Mutational analysis of a minibinder against papillomavirus protein E6

The target is protein E6 from Papillomaviridae, with the sequence: MEPVYSIPALCRLCRVTIDRLHLPCLFCHNVLSLGDLYSFMFKDLNVVIRGYRLFACCVNCLLISANYEMQQYYQCTANASTVQCLTRKSLLFLYVRCDVCMKPLSATEKFDCLTKNDEMHLVRSIWRGTCRLCRKK

The starting minibinder has the sequence: MRELTPEERRHAAFYRRAIRMAARMGKPDEQLEALLEKIERGEPLTPEEEALFDYLVLFVPKHPQ

Here is the predicted structure of the unmutated complex.
């Protein structure tokens, strides 16, 4: 059997629509709401397998974890232009997640970071920036 | 150290491919690499190591879907 790592793949395997999935959160163990499931899928997160059980992550626990990581594993801050100098790579070749919501940044969102020369944060050796949705705040 | 089940081997192979892709994208993860090596050789993880592995795998980039 092929491993199942995404919400769409799980729906196909189980022959159900997403509203029928009952996945517990890895952290709080509450069953994800429909909104949590869409958020998980939109943020390109992986279903976790532990024993014979499958887990996802609800929005609240994801944000708590992201903030905890910032507090405990923050390394440095650099402007987007400086990040390219430090890594010797274009941001387009770096995997970057949003500092606020943890969504992966698209190429267009990475161009936004460069255009505005945003401050980016290095947390647990992963660069974080600001996505368009969180930028509007 | 124990032999992995076939399902466990398939999962480890997926994570190995994903870690290699992440490294090519400029995002090597030494902690995730070390934990996966333990899993691949059948070495048990502590509860703390299992929790860290589960957290880190949530974010591994998918390649191509």
């Amino acid at each position: 059997m092929e491993p199942v790592y995404s919400i769409p793949a799980l729906c196909r395997l189980c022959r159900v629509t997403i509203d029928r999935l009952h996945l517990p959160c890895l952290f709080c163990h509450n069953v994800l709401s429909l909104g949590d499931l869409y958020s998980f899928m939109f943020k390109d997160l992986n279903v976790v397998i532990r024993g014979y059980r499958l887990f996802a992550c609800c929005v609240n626990c994801l944000l708590i974890s992201a903030n905890y990581e910032m507090q405990q594993y923050y390394q440095c801050t650099a402007n987007a232009s400086t990040v390219q100098c430090l890594t010797r790579k274009s941001l387009l070749f770096l995997y970057v997640r949003c500092d606020v919501c943890m969504k992966p940044l698209s190429a267009t969102e990475k161009f936004d970071c460069l255009t505005k020369n945003d401050e980016m944060h290095l947390v647990r050796s992963i660069w974080r920036g600001t996505c368009r949705l969180c930028r509007k705040k | 150290m124990r032999e992995l089940t076939p399902e466990e081997r398939r999962h480890a192979a997926f994570y190995r491919r994903a870690i290699r892709m992440a490294a090519r994208m400029g995002k090597p993860d030494e902690q995730l690499e070390a934990l996966l090596e333990k899993i691949e050789r059948g070495e048990p993880l502590t509860p703390e190591e299992e929790a860290l592995f589960d957290y880190l795998v949530l974010f591994v980039p998918k390649h191509p879907q």

All structures and outcomes described here are computed by structure prediction, and none is a laboratory measurement.

The first candidate carries A51F, in the binder's third helix, where Ala51 makes no steady contact with the target. For the A51F variant, predicted affinity rises sharply relative to the starting design. Phe51 lies against target Leu26 and Phe27, and the pose shifts so that binder Phe14 and Tyr15 leave target Tyr5 for Ile126. The ring probably covers a hydrophobic patch that alanine cannot reach. This candidate becomes the running best.

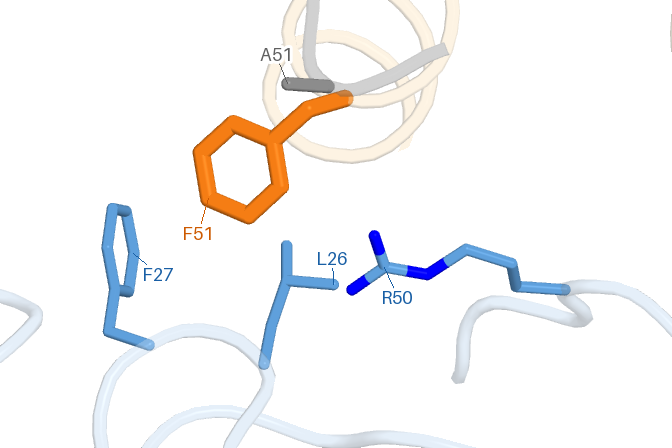
A51F beside target Leu26, Phe27 and Arg50, with the old side chain in gray, the new one in orange and target residues in blue. Throughout, dashed lines are the polar contacts of just the one model drawn; a bond that most other predictions lack is treated as absent in the text.

E7Q+F51L changes Glu7, which rests on target Tyr5 from the first helix, and Phe51, which covers target Leu26 and Phe27. The pair severely compromises predicted affinity and is discarded. No reliable binding arrangement emerges. Leucine may be too short to replace the ring, although the loss of the glutamate's charge could also contribute.

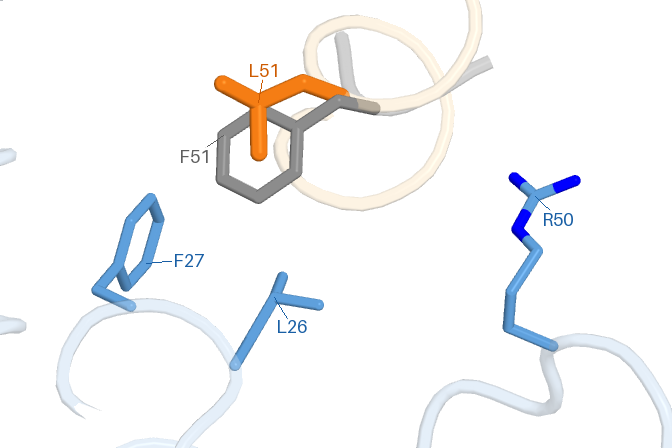
F51L near target Leu26, Phe27 and Arg50.

L58Y alters a third-helix leucine that sits among target Phe40, Val48 and Cys57 and forms a backbone hydrogen bond with Asn46. Swapping in tyrosine is expected to leave the design a much weaker binder, so Leu58 stays. The complex can no longer be modelled with confidence. A plausible reading is that this nonpolar pocket accommodates neither the extra length nor the hydroxyl group.

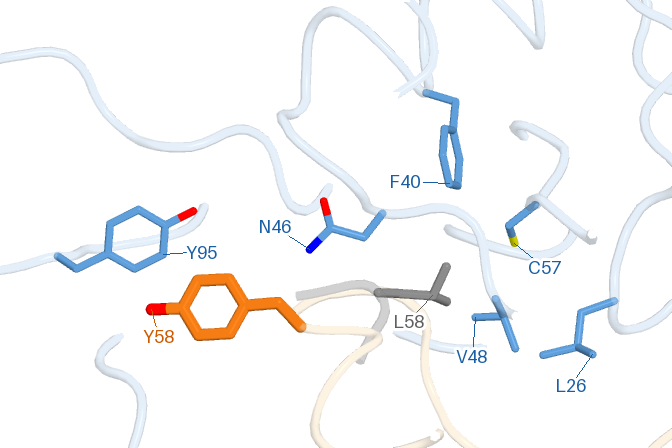
L58Y among target Phe40, Asn46, Val48 and Cys57.

K27E+D54T replaces loop residue Lys27, whose backbone hydrogen-bonds to target Gln75, and third-helix Asp54, which touches target Leu26 and Val48 and forms a salt bridge with Arg50. Computed affinity stays level, and the running best is unchanged. Glu27 keeps a backbone bond to Gln75 and leans on Gln75 and Cys76, while Thr54 retains the nonpolar contacts without the salt bridge. Binder Asp29 also loses its bridge to target Arg124. Either these charge pairs contribute little, or new contacts offset their loss.

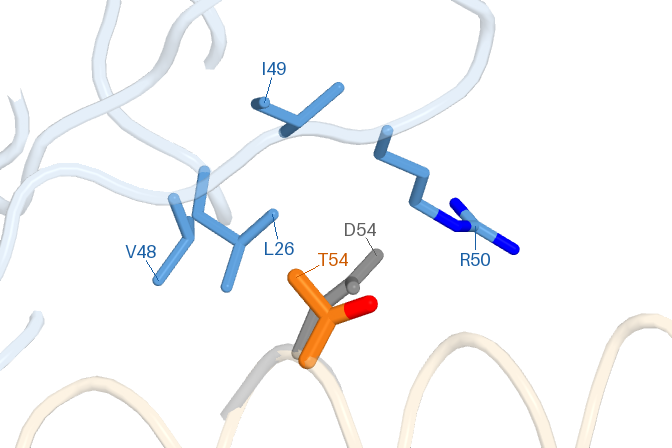
D54T beside target Leu26, Val48 and Arg50.

Y55H acts on the third-helix tyrosine that lies against target Phe27, Ser65 and Glu69. The mutation greatly reduces predicted affinity and is not kept. The binder has no dependable placement on the target. Histidine is smaller and more polar than tyrosine, which suggests that this surface needs a broad, hydrophobic ring.

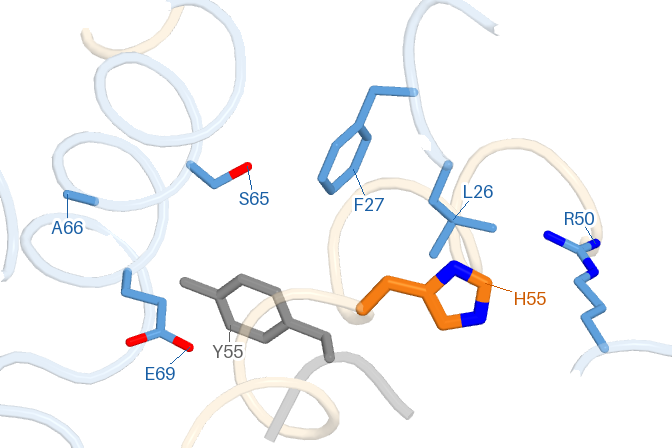
Y55H near target Phe27, Ser65 and Glu69.

R24K changes a first-helix arginine that has no persistent target contact in the running best. Swapping in lysine is predicted to leave an about equally good binder, and the mutation is not carried forward. Lys24 likewise finds no partner, though binder Ala22 now meets target Ser125. Exchanging one long, positive side chain for another probably matters little at an unengaged position.

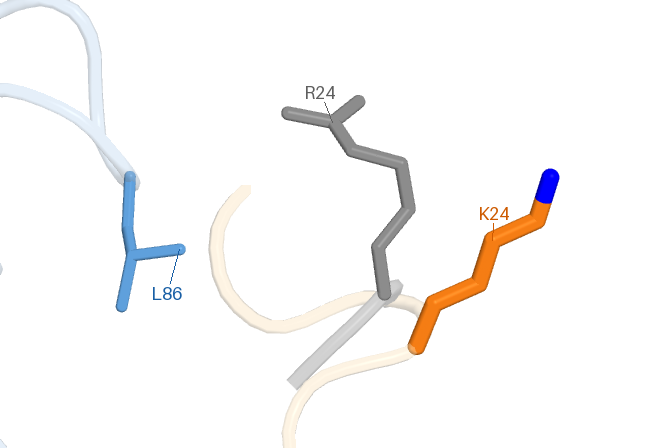
R24K with target Leu86.

D29E+F59T alters loop residue Asp29, the salt-bridge partner of target Arg124, and third-helix Phe59, which nestles among target Leu45, Leu62, Arg97 and Met102 and bonds through its backbone to Tyr95. Predicted affinity falls steeply, and both mutations are dropped. The modelled complex is too uncertain to assign contacts. Glutamate preserves the charge, whereas threonine cannot fill the space of a phenyl ring, so F59T is the likelier cause, although it is not tested alone.

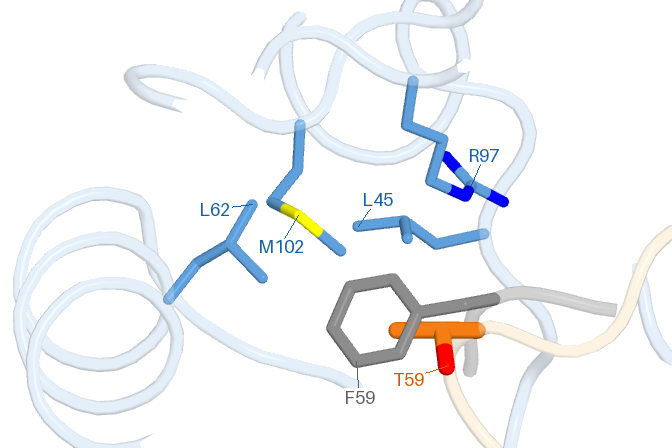
F59T among target Leu45, Leu62, Arg97 and Met102.

G26L+Y55H combines a change at loop residue Gly26, which only grazes target Gln75 and Cys76, with histidine in place of the Tyr55 ring on target Phe27, Ser65 and Glu69. The combination badly compromises computed affinity and is set aside. Again there is no credible bound structure. Since Y55H does the same alone, the result shows only that Leu26 in the binder does not rescue it.

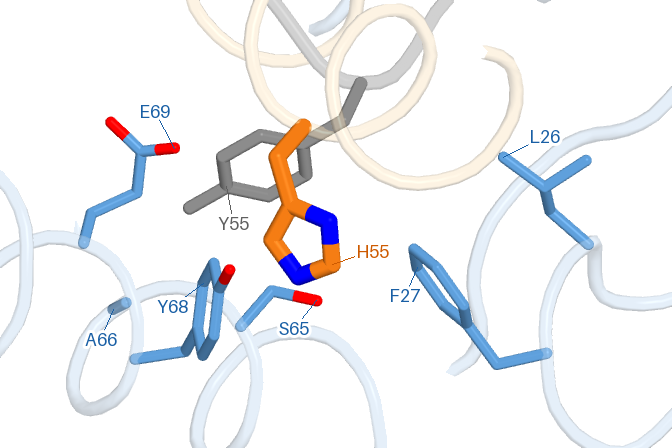
Y55H near target Phe27, Ser65, Ala66 and Glu69.

D29K+P61F reverses the charge that pairs with target Arg124 and replaces Pro61, which rests on target Tyr95 just beyond the third helix. Swapping in these residues is expected to give a far weaker binder, and neither is retained. No well-defined complex is obtained. Lys29 may be repelled by Arg124, and Phe61 may crowd Tyr95, but the two effects cannot be separated.

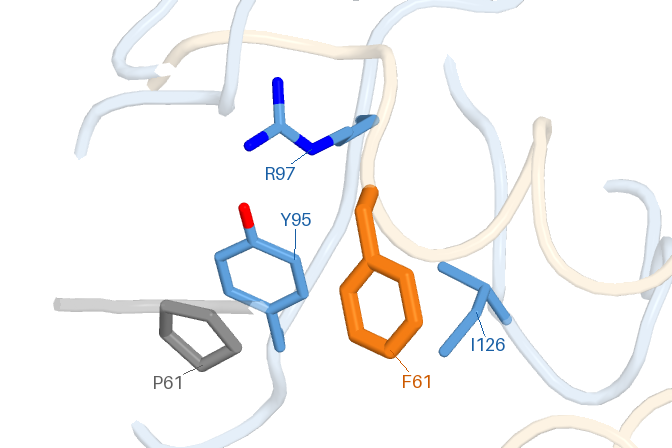
P61F, with the variant laid onto the earlier design's pose, near target Tyr95, Arg97 and Ile126.

L58N returns to the leucine enclosed by target Phe40, Val48 and Cys57. For this variant, predicted affinity drops far below that of the running best, which stands. The binder's position becomes uncertain. Asparagine is close to leucine in size, so the likely cost is burying a polar amide. Together with L58Y, this suggests a pocket that rejects polar groups.

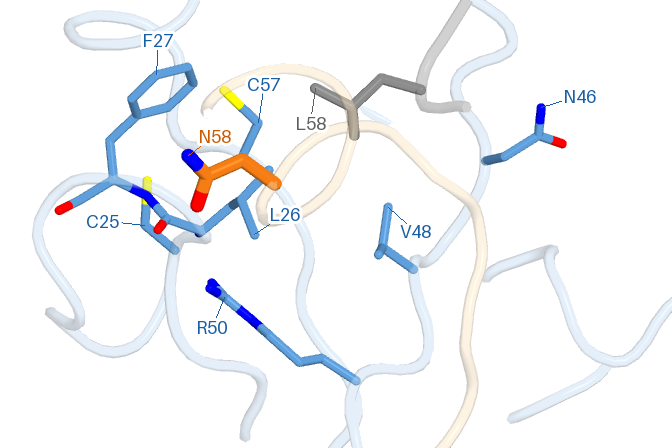
L58N, with the variant laid onto the earlier design's pose, near target Phe27, Asn46, Val48 and Cys57.

K27Q changes the loop lysine that engages target Gln75 through backbone hydrogen bonds. The mutation boosts predicted affinity and joins A51F in the running best. The pose shifts, and Gln27 settles against target Leu94, Ile126 and Trp127, hydrogen-bonding to the backbone of Tyr95 and Trp127. Binder Met25 gains target Tyr95, and His11 gains Tyr5 and Ile49, while Phe14 and Tyr15 leave Ile126. A neutral amide can both donate and accept hydrogen bonds, which may explain why glutamine takes up this site when lysine and the earlier glutamate do not.

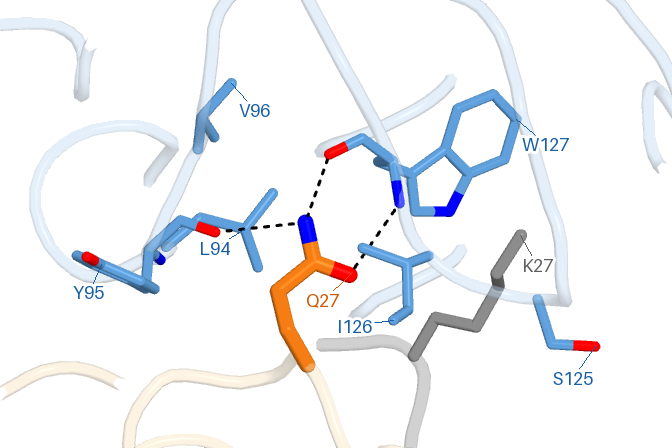
K27Q, with the old binder laid onto the new pose, beside target Leu94, Tyr95, Ile126 and Trp127.

F59P+K62R replaces Phe59, in its pocket of target Leu45, Leu62, Arg97 and Met102, and Lys62 in the binder's tail. That lysine touches target Tyr5 and Ser6, forms a salt bridge with Asp44, and hydrogen-bonds to Asn46 and the adjacent backbone. Swapping in the pair is predicted to weaken binding greatly, so the running best remains. No trustworthy pose results. Proline both removes the ring and constrains the backbone, making it a more probable cause than the conservative arginine.

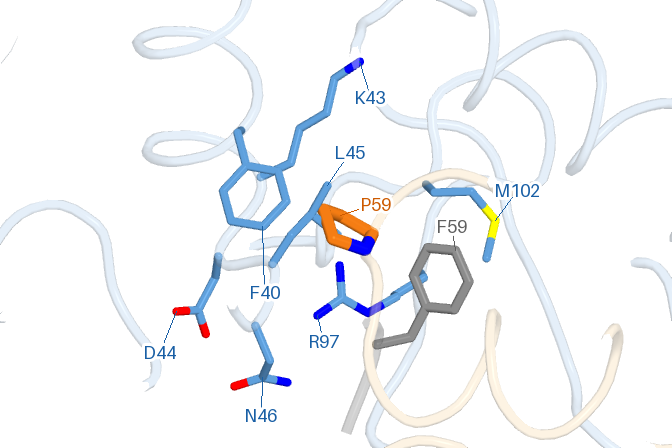
F59P, with the variant laid onto the earlier design's pose, near target Leu45, Asn46, Arg97 and Met102.

P61G removes the proline ring that lies on target Tyr95. Computed affinity stays about level, and the mutation is not adopted. Gly61 only brushes Tyr95 and the pose shifts, with binder Met25 and Gln27 also losing contacts to that residue while Lys62 moves against target Asp44. The proline contact therefore seems dispensable, although this does not imply room for a bulky replacement.

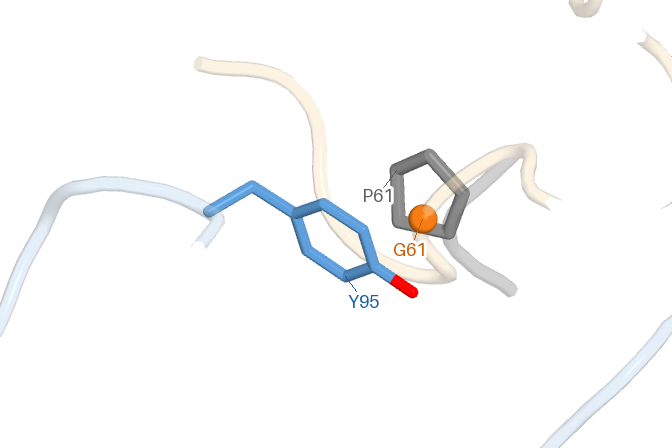
P61G beside target Tyr95.

L58F+F59R changes adjacent pocket residues: Leu58, which contacts target Phe40 and Cys57, and Phe59, which contacts target Leu45, Leu62, Arg97 and Met102. The mutations sharply lower predicted affinity and are discarded. Phe58 keeps the backbone bonds to target Asn46 and additionally reaches Leu26, Phe27, Val48 and Ala56. Arg59 forms a salt bridge with target Glu69, but retains only Met102 from the pocket and comes close to the positive Arg128. The new contacts probably fail to repay the lost aromatic packing, though Phe58 cannot be judged separately.

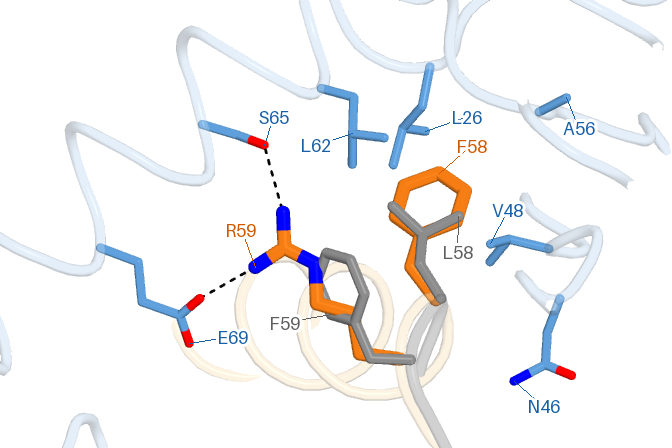
L58F+F59R among target Leu26, Asn46, Val48, Leu62 and Glu69.

Y55F+K62R removes the hydroxyl of Tyr55, which now lies on target Ser65, Ala66 and Glu69 and hydrogen-bonds to Glu69, and lengthens Lys62, the partner of target Asp44, Leu45 and Asn46. Swapping in both is expected to give a stronger binder, and this candidate becomes the running best. Phe55 gives up the hydrogen bond and Ala66 but reaches target Phe27. Arg62 keeps the Asp44 salt bridge and the bonds to Leu45 and Asn46, while leaving Tyr5. Better hydrophobic packing or the broader guanidinium group could account for the gain, as neither mutation is isolated. The result also points to proline as the problem in F59P+K62R.

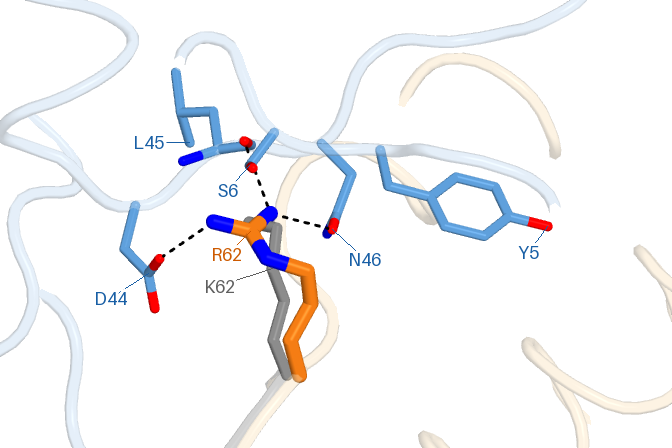
K62R beside target Tyr5, Ser6, Asp44, Leu45 and Asn46.

Y15M replaces a first-helix tyrosine that rests against target Tyr5. For this variant, predicted affinity falls, and Tyr15 is kept. Met15 makes no lasting contact, and binder His11 loses target Pro3 and its hydrogen bond to Tyr5. Binder Glu48 gains bonds to target Tyr68 and Tyr73, apparently without compensating. The aromatic ring may help hold this helix against the target's N-terminal segment.

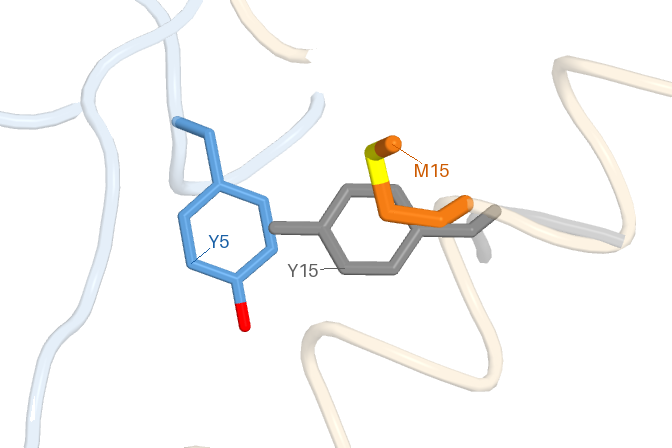
Y15M beside target Tyr5.

R24L changes Arg24, whose backbone now hydrogen-bonds to target Lys89. The mutation compromises computed affinity and is not carried forward. Leu24 has no steady partner, and the pose shifts, pulling binder His11 off target Pro3 and Tyr5 and bringing Phe14 onto Tyr95 and Ile126. The contacts do not fully explain this, since leucine could make the same backbone bond. Given the earlier tolerance of lysine, a long, charged side chain may simply suit this position better.

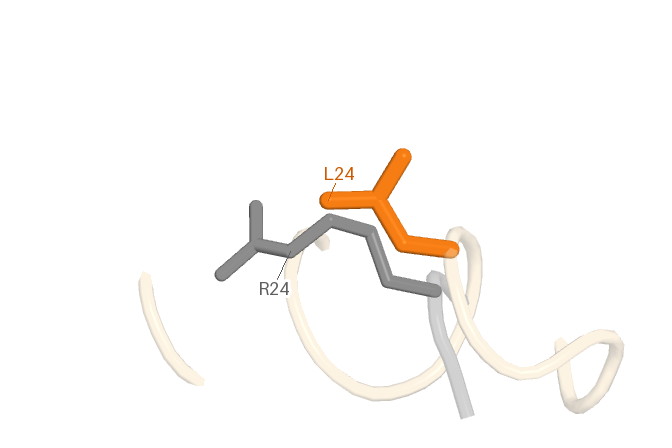
R24L, with the old binder laid onto the new pose and no target residue close enough to be drawn.

The best design overall carries K27Q+A51F+Y55F+K62R. It has a confidently modelled interface and is predicted to bind far more strongly than the starting design.

Its sequence is: MRELTPEERRHAAFYRRAIRMAARMGQPDEQLEALLEKIERGEPLTPEEEFLFDFLVLFVPRHPQ

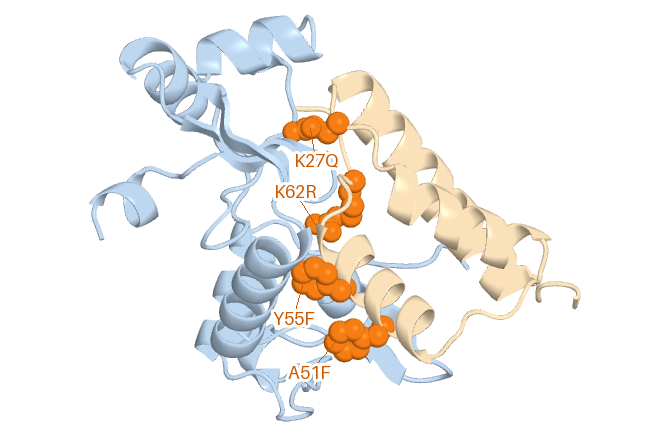
The final complex, with the target in pale blue, the binder in pale orange and side chains that differ from the start as orange spheres.

The predictions favor a binder whose third helix presents a hydrophobic face to E6. They favor phenylalanine at position 51, against target Phe27, and a six-membered aromatic ring at 55, along Phe27, Ser65 and Glu69. Leucine suits position 58, among target Phe40, Val48 and Cys57, with its backbone bonded to Asn46. Phenylalanine suits 59, among target Leu45, Leu62, Arg97 and Met102, although the evidence there comes only from paired mutations.

Around this core, the predictions favor glutamine at 27 to bond with the backbone of target Tyr95 and Trp127, a positive residue at 62 facing Asp44, and tyrosine at 15 against Tyr5. Lysine at 24 and glycine at 61 appear tolerated. The changes to avoid are polar groups at 58, histidine at 55, methionine at 15, leucine at 24 and, with less certainty, loss of the ring at 51 or 59.